Refining a nanobody against a NifU family Fe-S cluster assembly protein

The starting design is a 119-residue nanobody that lies against a largely helical face of its target, the SUF system NifU family Fe-S cluster assembly protein from Candidatus Woesearchaeota. Every structure and effect on binding described here is computed rather than measured. Residues are numbered sequentially along each chain, not by an antibody scheme.

Target sequence: MDELYREVLLDHYKNPHNKGIILKPNIHKEDSNPLCGDMVEIFIRLKGEKIENITFEGKGCVISQTSASILTDELKGKTLKDVQNMTREDLLDLIGLQLTPTRVKCAMLPLSAIKKGIIDYEAKK

Starting nanobody: QVQLVESGGGLVQAGGSLRLSCTASGRTISTYAIAWFRQAPGKEREFLATVTASGIFTYYMDSVKGRFTISRDKGKNTVYLQMDSLKPEDTAVYYCTARQSSYPSTVYWGQGTQVTVSS

This is the structural model for those sequences.
Amino acid sequence: MDELYREVLLDHYKNPHNKGIILKPNIHKEDSNPLCGDMVEIFIRLKGEKIENITFEGKGCVISQTSASILTDELKGKTLKDVQNMTREDLLDLIGLQLTPTRVKCAMLPLSAIKKGIIDYEAKK
Amino acid sequence: QVQLVESGGGLVQAGGSLRLSCTASGRTISTYAIAWFRQAPGKEREFLATVTASGIFTYYMDSVKGRFTISRDKGKNTVYLQMDSLKPEDTAVYYCTARQSSYPSTVYWGQGTQVTVSS
Repeated sequence: MDELYREVLLDHYKNPHNKGIILKPNIHKEDSNPLCGDMVEIFIRLKGEKIENITFEGKGCVISQTSASILTDELKGKTLKDVQNMTREDLLDLIGLQLTPTRVKCAMLPLSAIKKGIIDYEAKK
Repeated sequence: QVQLVESGGGLVQAGGSLRLSCTASGRTISTYAIAWFRQAPGKEREFLATVTASGIFTYYMDSVKGRFTISRDKGKNTVYLQMDSLKPEDTAVYYCTARQSSYPSTVYWGQGTQVTVSS
């Protein structure tokens, strides 16, 4: 029942966790979803292979913003490998809502941006 | 059909610890995300924490973050809620729930286990 996780959504929407920028980040990636007009910008500072800090900026629907807020909370302290192995199902489990296919795309935008940013970073090493 | 069973509740003094368990009878919950809720007398049900089906990722509400730890055993069939630094306001009936993220899905509820924290 979507009602069970509504309080989580409202908390992250009203009070986004980790919204902002990081100066001189190790990873910086912007991405957008042309279907709904959502856009996200991801900033990551690394310590070794671990995410020391991660923030986001962006605009869009409640679902994409909430997804970014929850995701940036959970990914602090994770390795880049952990993040690359994070599945769509893992993210949807954390959000806890039953989403239509269109809304799943909104929810996935931040994780997709993070993964693309990691790929770019690894290619430059 | 998933029938969830919570265990590990009881009476504990403030500052103490309890570990709750959530399992399913007759079927595994290894492919389900598991969440813990609680309901104190006269209050609405409150979401506390969730762990993904993979067992790798978790989420906590601020009210319990740092005091409660949700985890999943290696077989992913048992989920635990380790509750440390318990306070009288943690007194409630604690429920586990199971959900798959696929659409549509059913949310399964346990019958609950009582936790009472004395001052």

In the nanobody's CDR2 loop, F57 nestles among target E74, K78, M86, D90 and L94, while T52, A53 and S54 meet the target's acidic D90 and D93. Framework residues F37, F47 and W109 cover a hydrophobic strip formed by target L4, Y5 and V8, and CDR3 reaches the target loop around G96 and Q98. Each trial mutates the best design so far, called the parent sequence, and is compared with it.

Trial 1 combines R99Q and S105E in CDR3, and the predicted effect is strongly negative. In the parent sequence, R99 lies against target Y5 and hydrogen-bonds to the G96 backbone, while S105 bonds to target Q98. The variant cannot be placed reliably. Removing a positive charge and adding a negative one may suit this acidic surface poorly, but neither mutation can be blamed alone.

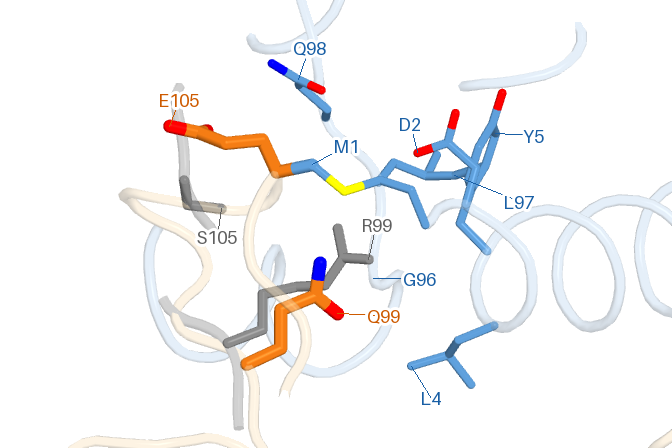
R99Q and S105E near target Y5, G96 and Q98, with old side chains in gray, new ones in orange and target residues in blue. Each close-up shows one of several predicted models, with close polar atoms joined by dashes; some don't hold up in repeat predictions, and the text doesn't count them.

Trial 2, Y103I, is predicted to be harmless but brings no gain. The CDR3 tyrosine rests on target Q98 and L99, whereas isoleucine finds no lasting partner; elsewhere, binder M61 meets target V8. The ring's contacts appear dispensable, and the parent sequence stays as it is.

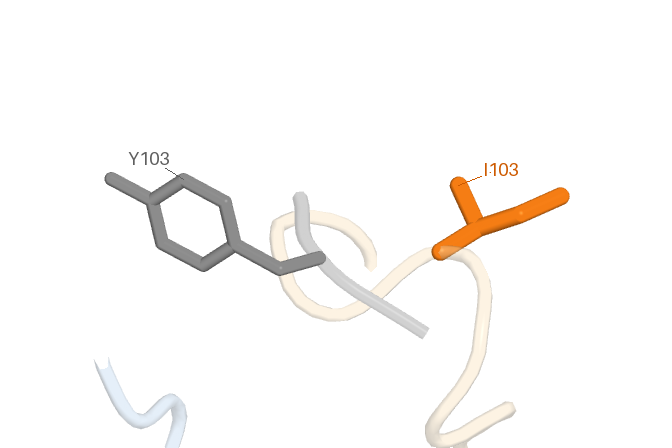
Y103I, with the old binder laid onto the new pose and no target residue close enough to be drawn.

Trial 3 pairs I56V with Y59V in CDR2, and predicted affinity increases. Position 56 only grazes target E74 and K78 with either side chain. At position 59, tyrosine touches target V8 and I70 and hydrogen-bonds to H12, while valine settles against target L94. Binder M61 and P104 gain contacts with target V8 and Q98, respectively, as T50, R99 and Y103 lose some packing. A smaller residue at 59 may let the nanobody seat itself better, although the mutations are not tested separately. Both are carried forward.

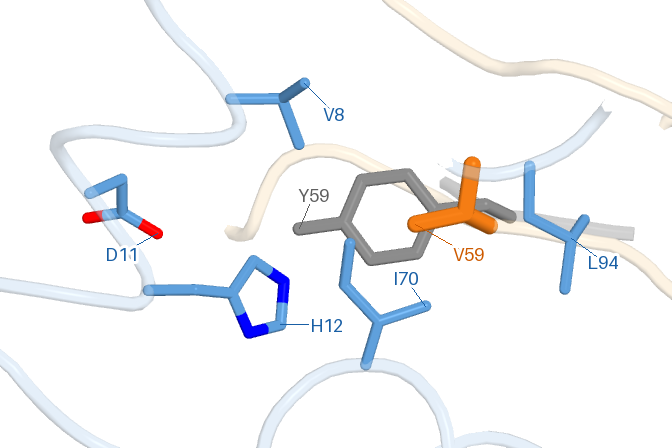
Y59V beside target V8, H12, I70 and L94.

Trial 4 introduces T58W, which ranks far worse. Threonine hydrogen-bonds to target E74 through both backbone and side chain, but tryptophan keeps only the backbone bond. Binder W109 also parts from target M1. Exchanging a well-placed hydroxyl for a bulky ring probably accounts for the cost.

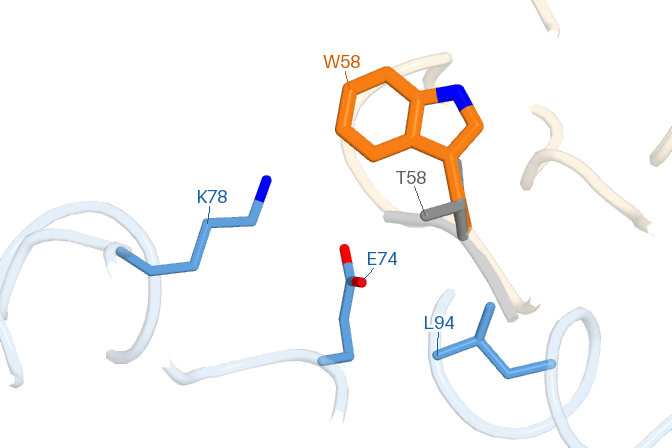
T58W with target E74, K78 and L94.

In trial 5, V59A leaves predicted affinity about the same. Alanine scarcely reaches target L94, but binder T50 moves into contact with that leucine, while binder R45 loses target L4. Position 59 thus seems to need little bulk. The parent sequence keeps its valine.

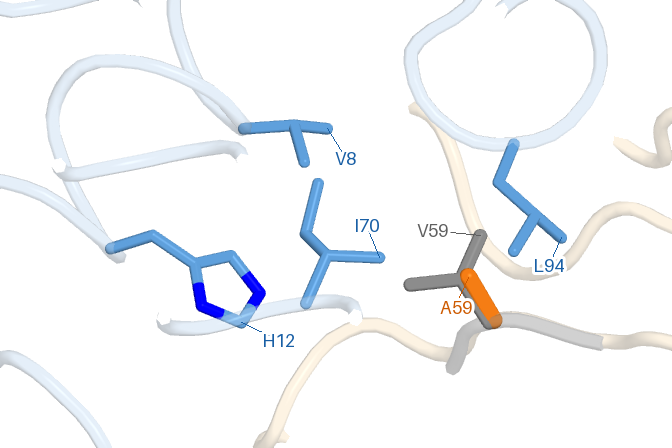
V59A among target V8, H12, I70 and L94.

Trial 6 tests F57S, and the modelled interface deteriorates sharply. The phenylalanine ring lies among target L75, M86 and L94, bordered by E74, K78 and D90. With serine, no dependable binding arrangement emerges. A small polar group presumably cannot cover this hydrophobic patch, which suggests that F57 is an anchor.

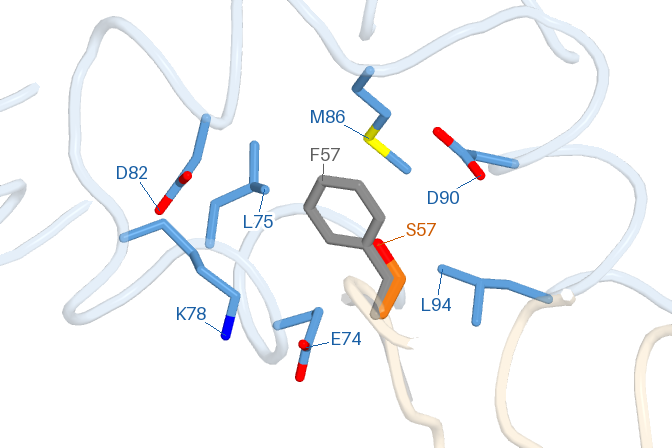
F57S, with the variant laid onto the earlier design's pose, near target L75, K78, M86 and L94.

Trial 7, T52Y, is predicted to be very harmful. Threonine fits against target D90, D93 and L94, whereas the tyrosine variant has no convincing position on the target. There is probably too little room for a ring where CDR2 runs so close to the helix.

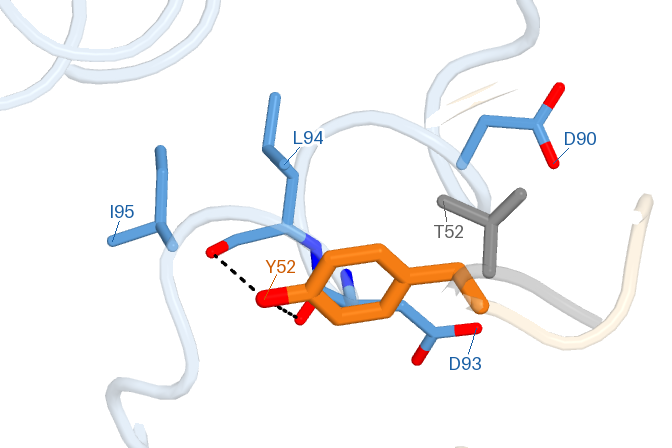
T52Y next to target D90, D93 and L94.

Trial 8 makes A53H and S54H together, and predicted affinity decreases greatly. The backbone of A53 hydrogen-bonds to target D93, and the hydroxyl of S54 to target D90. The histidines lose these bonds and merely brush the acidic patch, and binder T52 loses touch with target D93. Larger residues may hold the loop away from the helix.

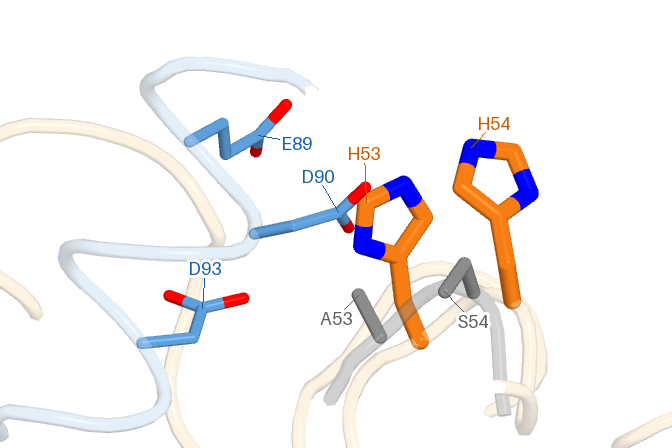
A53H and S54H facing target E89, D90 and D93.

Trial 9 takes A53H alone, which ranks worse, though less severely than the pair. Histidine keeps the backbone bond to target D93, adds a side-chain bond to it and touches target E89, so the contacts do not explain the decline. The comparison with trial 8 does suggest that replacing S54 adds harm, at least alongside H53.

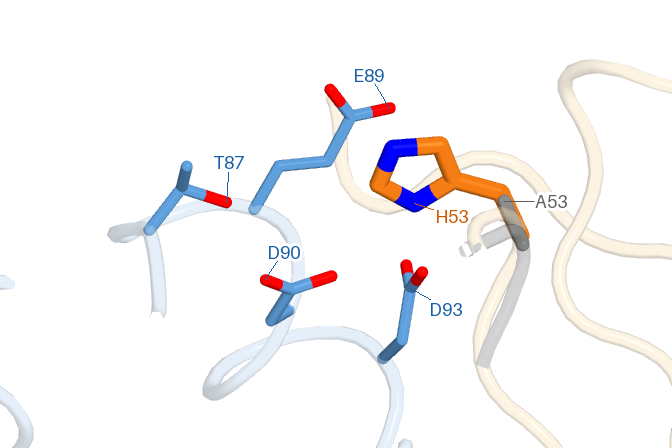
A53H with target T87, E89, D90 and D93.

Trial 10 combines R99N and S101E, with a negative predicted effect. In the current parent sequence, R99 forms a salt bridge with target D2 and bonds to the G96 backbone; the shorter asparagine does neither. Glutamate at 101 reaches target L92 more fully than serine, but brings its charge close to target E89. New bonds from binder T50 to target Y5 and binder S105 to target Q98 do not make up the difference. As in trial 1, a more negative CDR3 may be part of the problem.

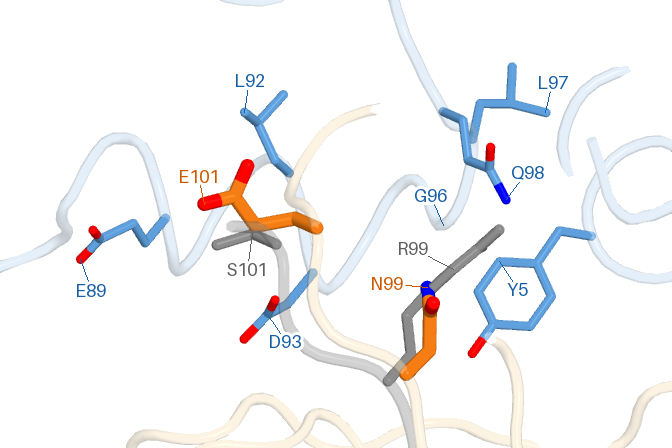
R99N and S101E near target E89, L92 and G96.

Trial 11 introduces V56R, and the modelled interface improves. Valine only skims target E74 and K78. Arginine forms a salt bridge with target D90 and a hydrogen bond to the backbone of target N85, while its own backbone bonds to target K78. Its length and positive charge seem to turn a nearly idle position into a useful one. R56 joins the parent sequence.

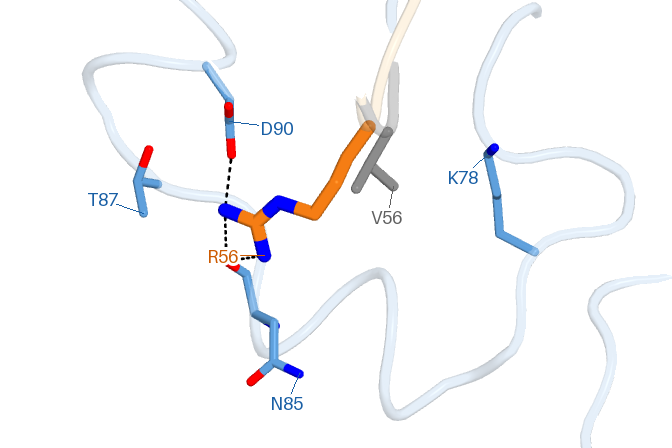
V56R with target K78, N85, T87 and D90.

Trial 12, S105R, has a neutral predicted effect and is not kept. Arginine lies against target Q98, which serine hardly reaches in this parent sequence, but binder P104 loses its own contact there. Binder S101 gains a bond to target D93. The changes appear to cancel.

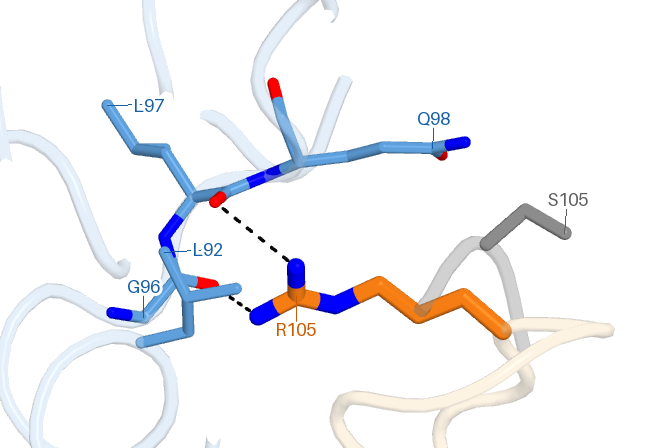
S105R, with the old binder laid onto the new pose, near target G96, L97 and Q98.

Trial 13 tests T50R, which ranks about level with the parent sequence. Threonine has only a glancing contact with target D93, while arginine bonds to the backbone of target L94. However, binder R56 loses its bond to target K78, and binder F57 and R99 lose packing with target L75 and G96. The new bond may be paid for by disturbing established contacts, and T50 stays.

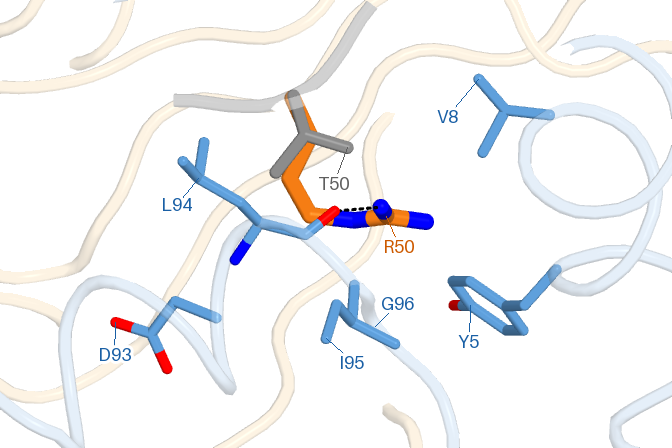
T50R among target Y5, V8, D93 and L94.

Trial 14 pairs R99S with S101K, and predicted affinity decreases. Serine gives up arginine's bond to the target G96 backbone and its contact with target L97, while lysine at 101 rests on target L92. Binder R56 and F57 also lose their links to target K78 and L75, respectively. Net charge is unchanged, which suggests that the placement of the charge, or arginine's reach, matters too.

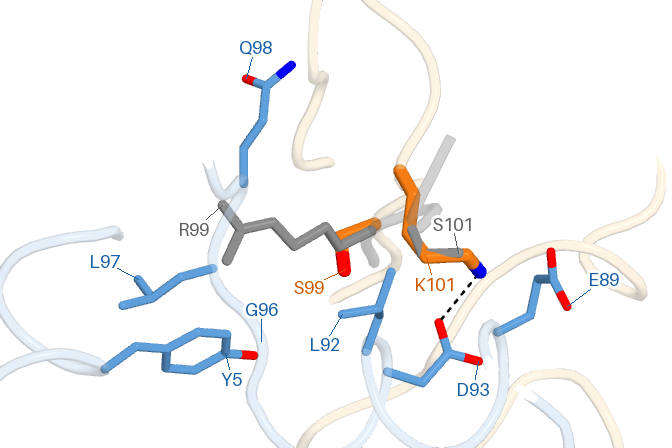
R99S and S101K near target L92, G96 and L97.

Trial 15 combines T50R and T52E and is predicted to be highly harmful. The nanobody shifts: R50 bonds to the backbones of target L4 and L94, and residue 52 leaves target D90 and D93 to bond with target Y5. Binder A33, A53 and S54 lose their hold on the same aspartates. Since T50R alone is neutral, repulsion of the new glutamate is a likely cause, perhaps compounded by crowding between the two larger residues.

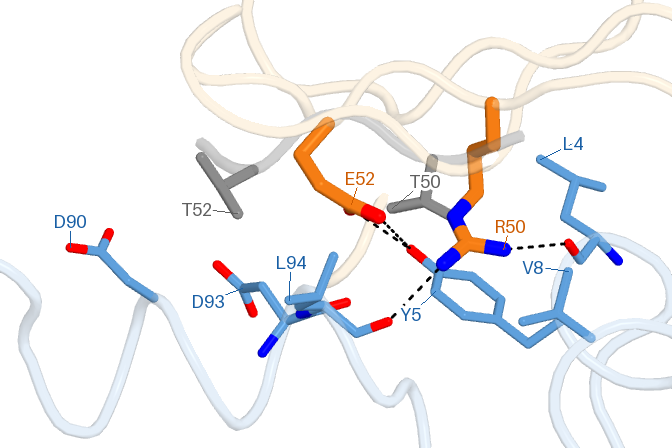
T50R and T52E with target L4, Y5, D90, D93 and L94.

Trial 16 makes T50N and V59W, and the modelled interface deteriorates. Asparagine gains bonds to the backbones of target D93 and L94. Tryptophan keeps valine's contacts with target I70 and L94 and spreads to Y5, V8 and H12. Meanwhile, binder R56 loses its bond to target K78, F57 its contact with target L75, and T58 its side-chain bond to target E74. Bulk at 59 may displace this stretch of CDR2, in keeping with trial 3, though T50N could contribute.

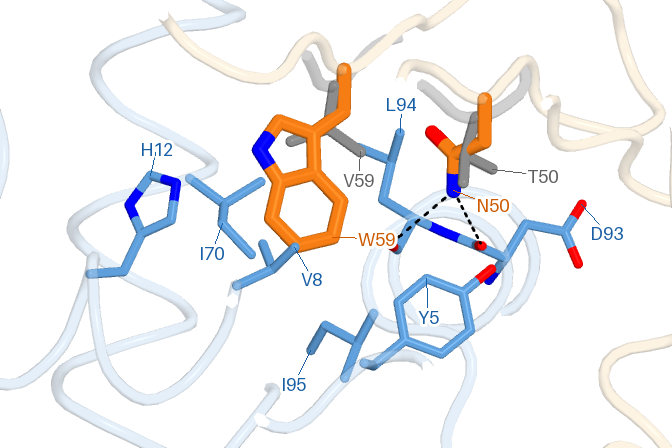
T50N and V59W among target V8, H12, I70, D93 and L94.

Trial 17, A35T in CDR1, is predicted to be helpful. Alanine hardly reaches target Y5, whereas threonine sits against its ring. Binder T97 now hydrogen-bonds to that tyrosine, V107 closes against it, and W109 regains target M1. A modest increase in size appears to complete a pocket around the tyrosine, and T35 enters the parent sequence.

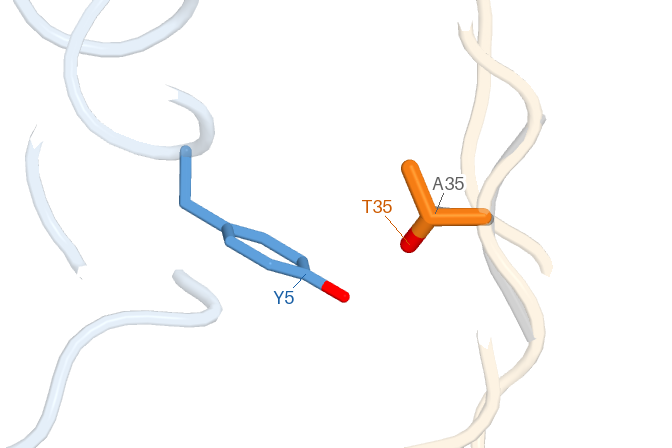
A35T beside target Y5.

Trial 18 introduces T52P, which ranks worse. Proline touches target D90, D93 and L94 just as threonine does, and only the contact between binder F57 and target L75 disappears. The contacts explain little here; proline's constrained backbone or lack of a hydroxyl may alter the loop.

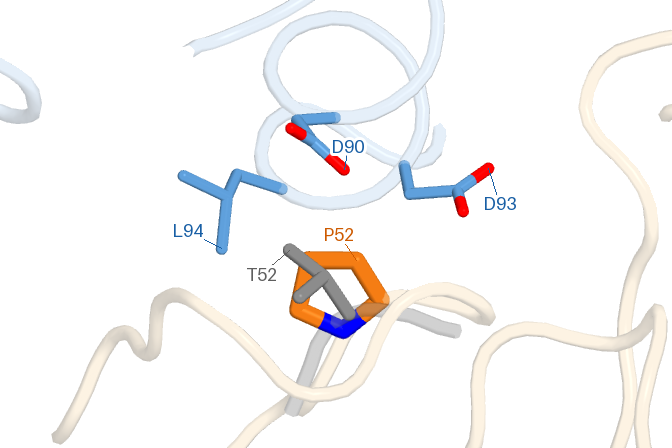
T52P with target D90, D93 and L94.

The best design overall comes from trial 17. It carries A35T, I56R (by way of valine) and Y59V, ranks far better than the start, and has a confidently predicted interface.

Final nanobody: QVQLVESGGGLVQAGGSLRLSCTASGRTISTYAITWFRQAPGKEREFLATVTASGRFTVYMDSVKGRFTISRDKGKNTVYLQMDSLKPEDTAVYYCTARQSSYPSTVYWGQGTQVTVSS

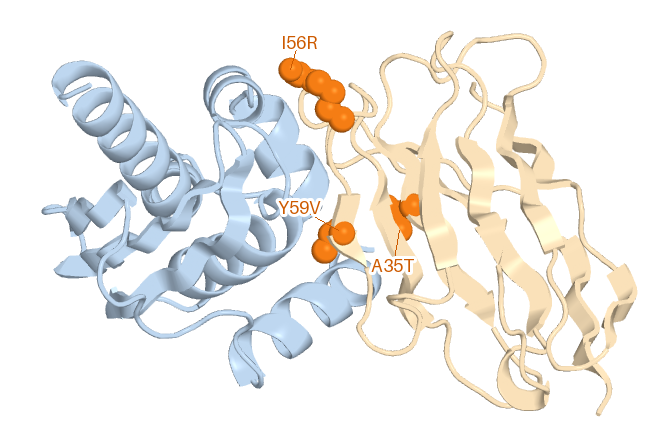
The whole final complex, with the target in pale blue, the binder in pale orange and side chains that differ from the start as orange spheres.

Against this target, the predictions favor a closely seated CDR2. Binder F57 supplies a hydrophobic ring for the patch around target L75, M86 and L94, flanked by a long, positive R56 for target D90 and the hydroxyl of T58 for target E74. Compact T52, A53 and S54 suit the helix bearing target D90 and D93, and valine or alanine suffices at 59. Beyond CDR2, the predictions favor threonine at 35 against target Y5, with the framework aromatics covering target L4 and V8. They also support keeping R99 near target D2 and G96, although it is only ever replaced alongside another mutation. Binder positions 50, 103 and 105 each tolerate the single mutation tested there.

The predictions argue against bulky residues at binder positions 52 to 54 and 58, and probably at 59, as well as proline at 52, a small polar residue at 57 and new negative charge facing the target's acidic helix. Added contacts are not expected to raise affinity when they cost CDR2 the ones it already makes.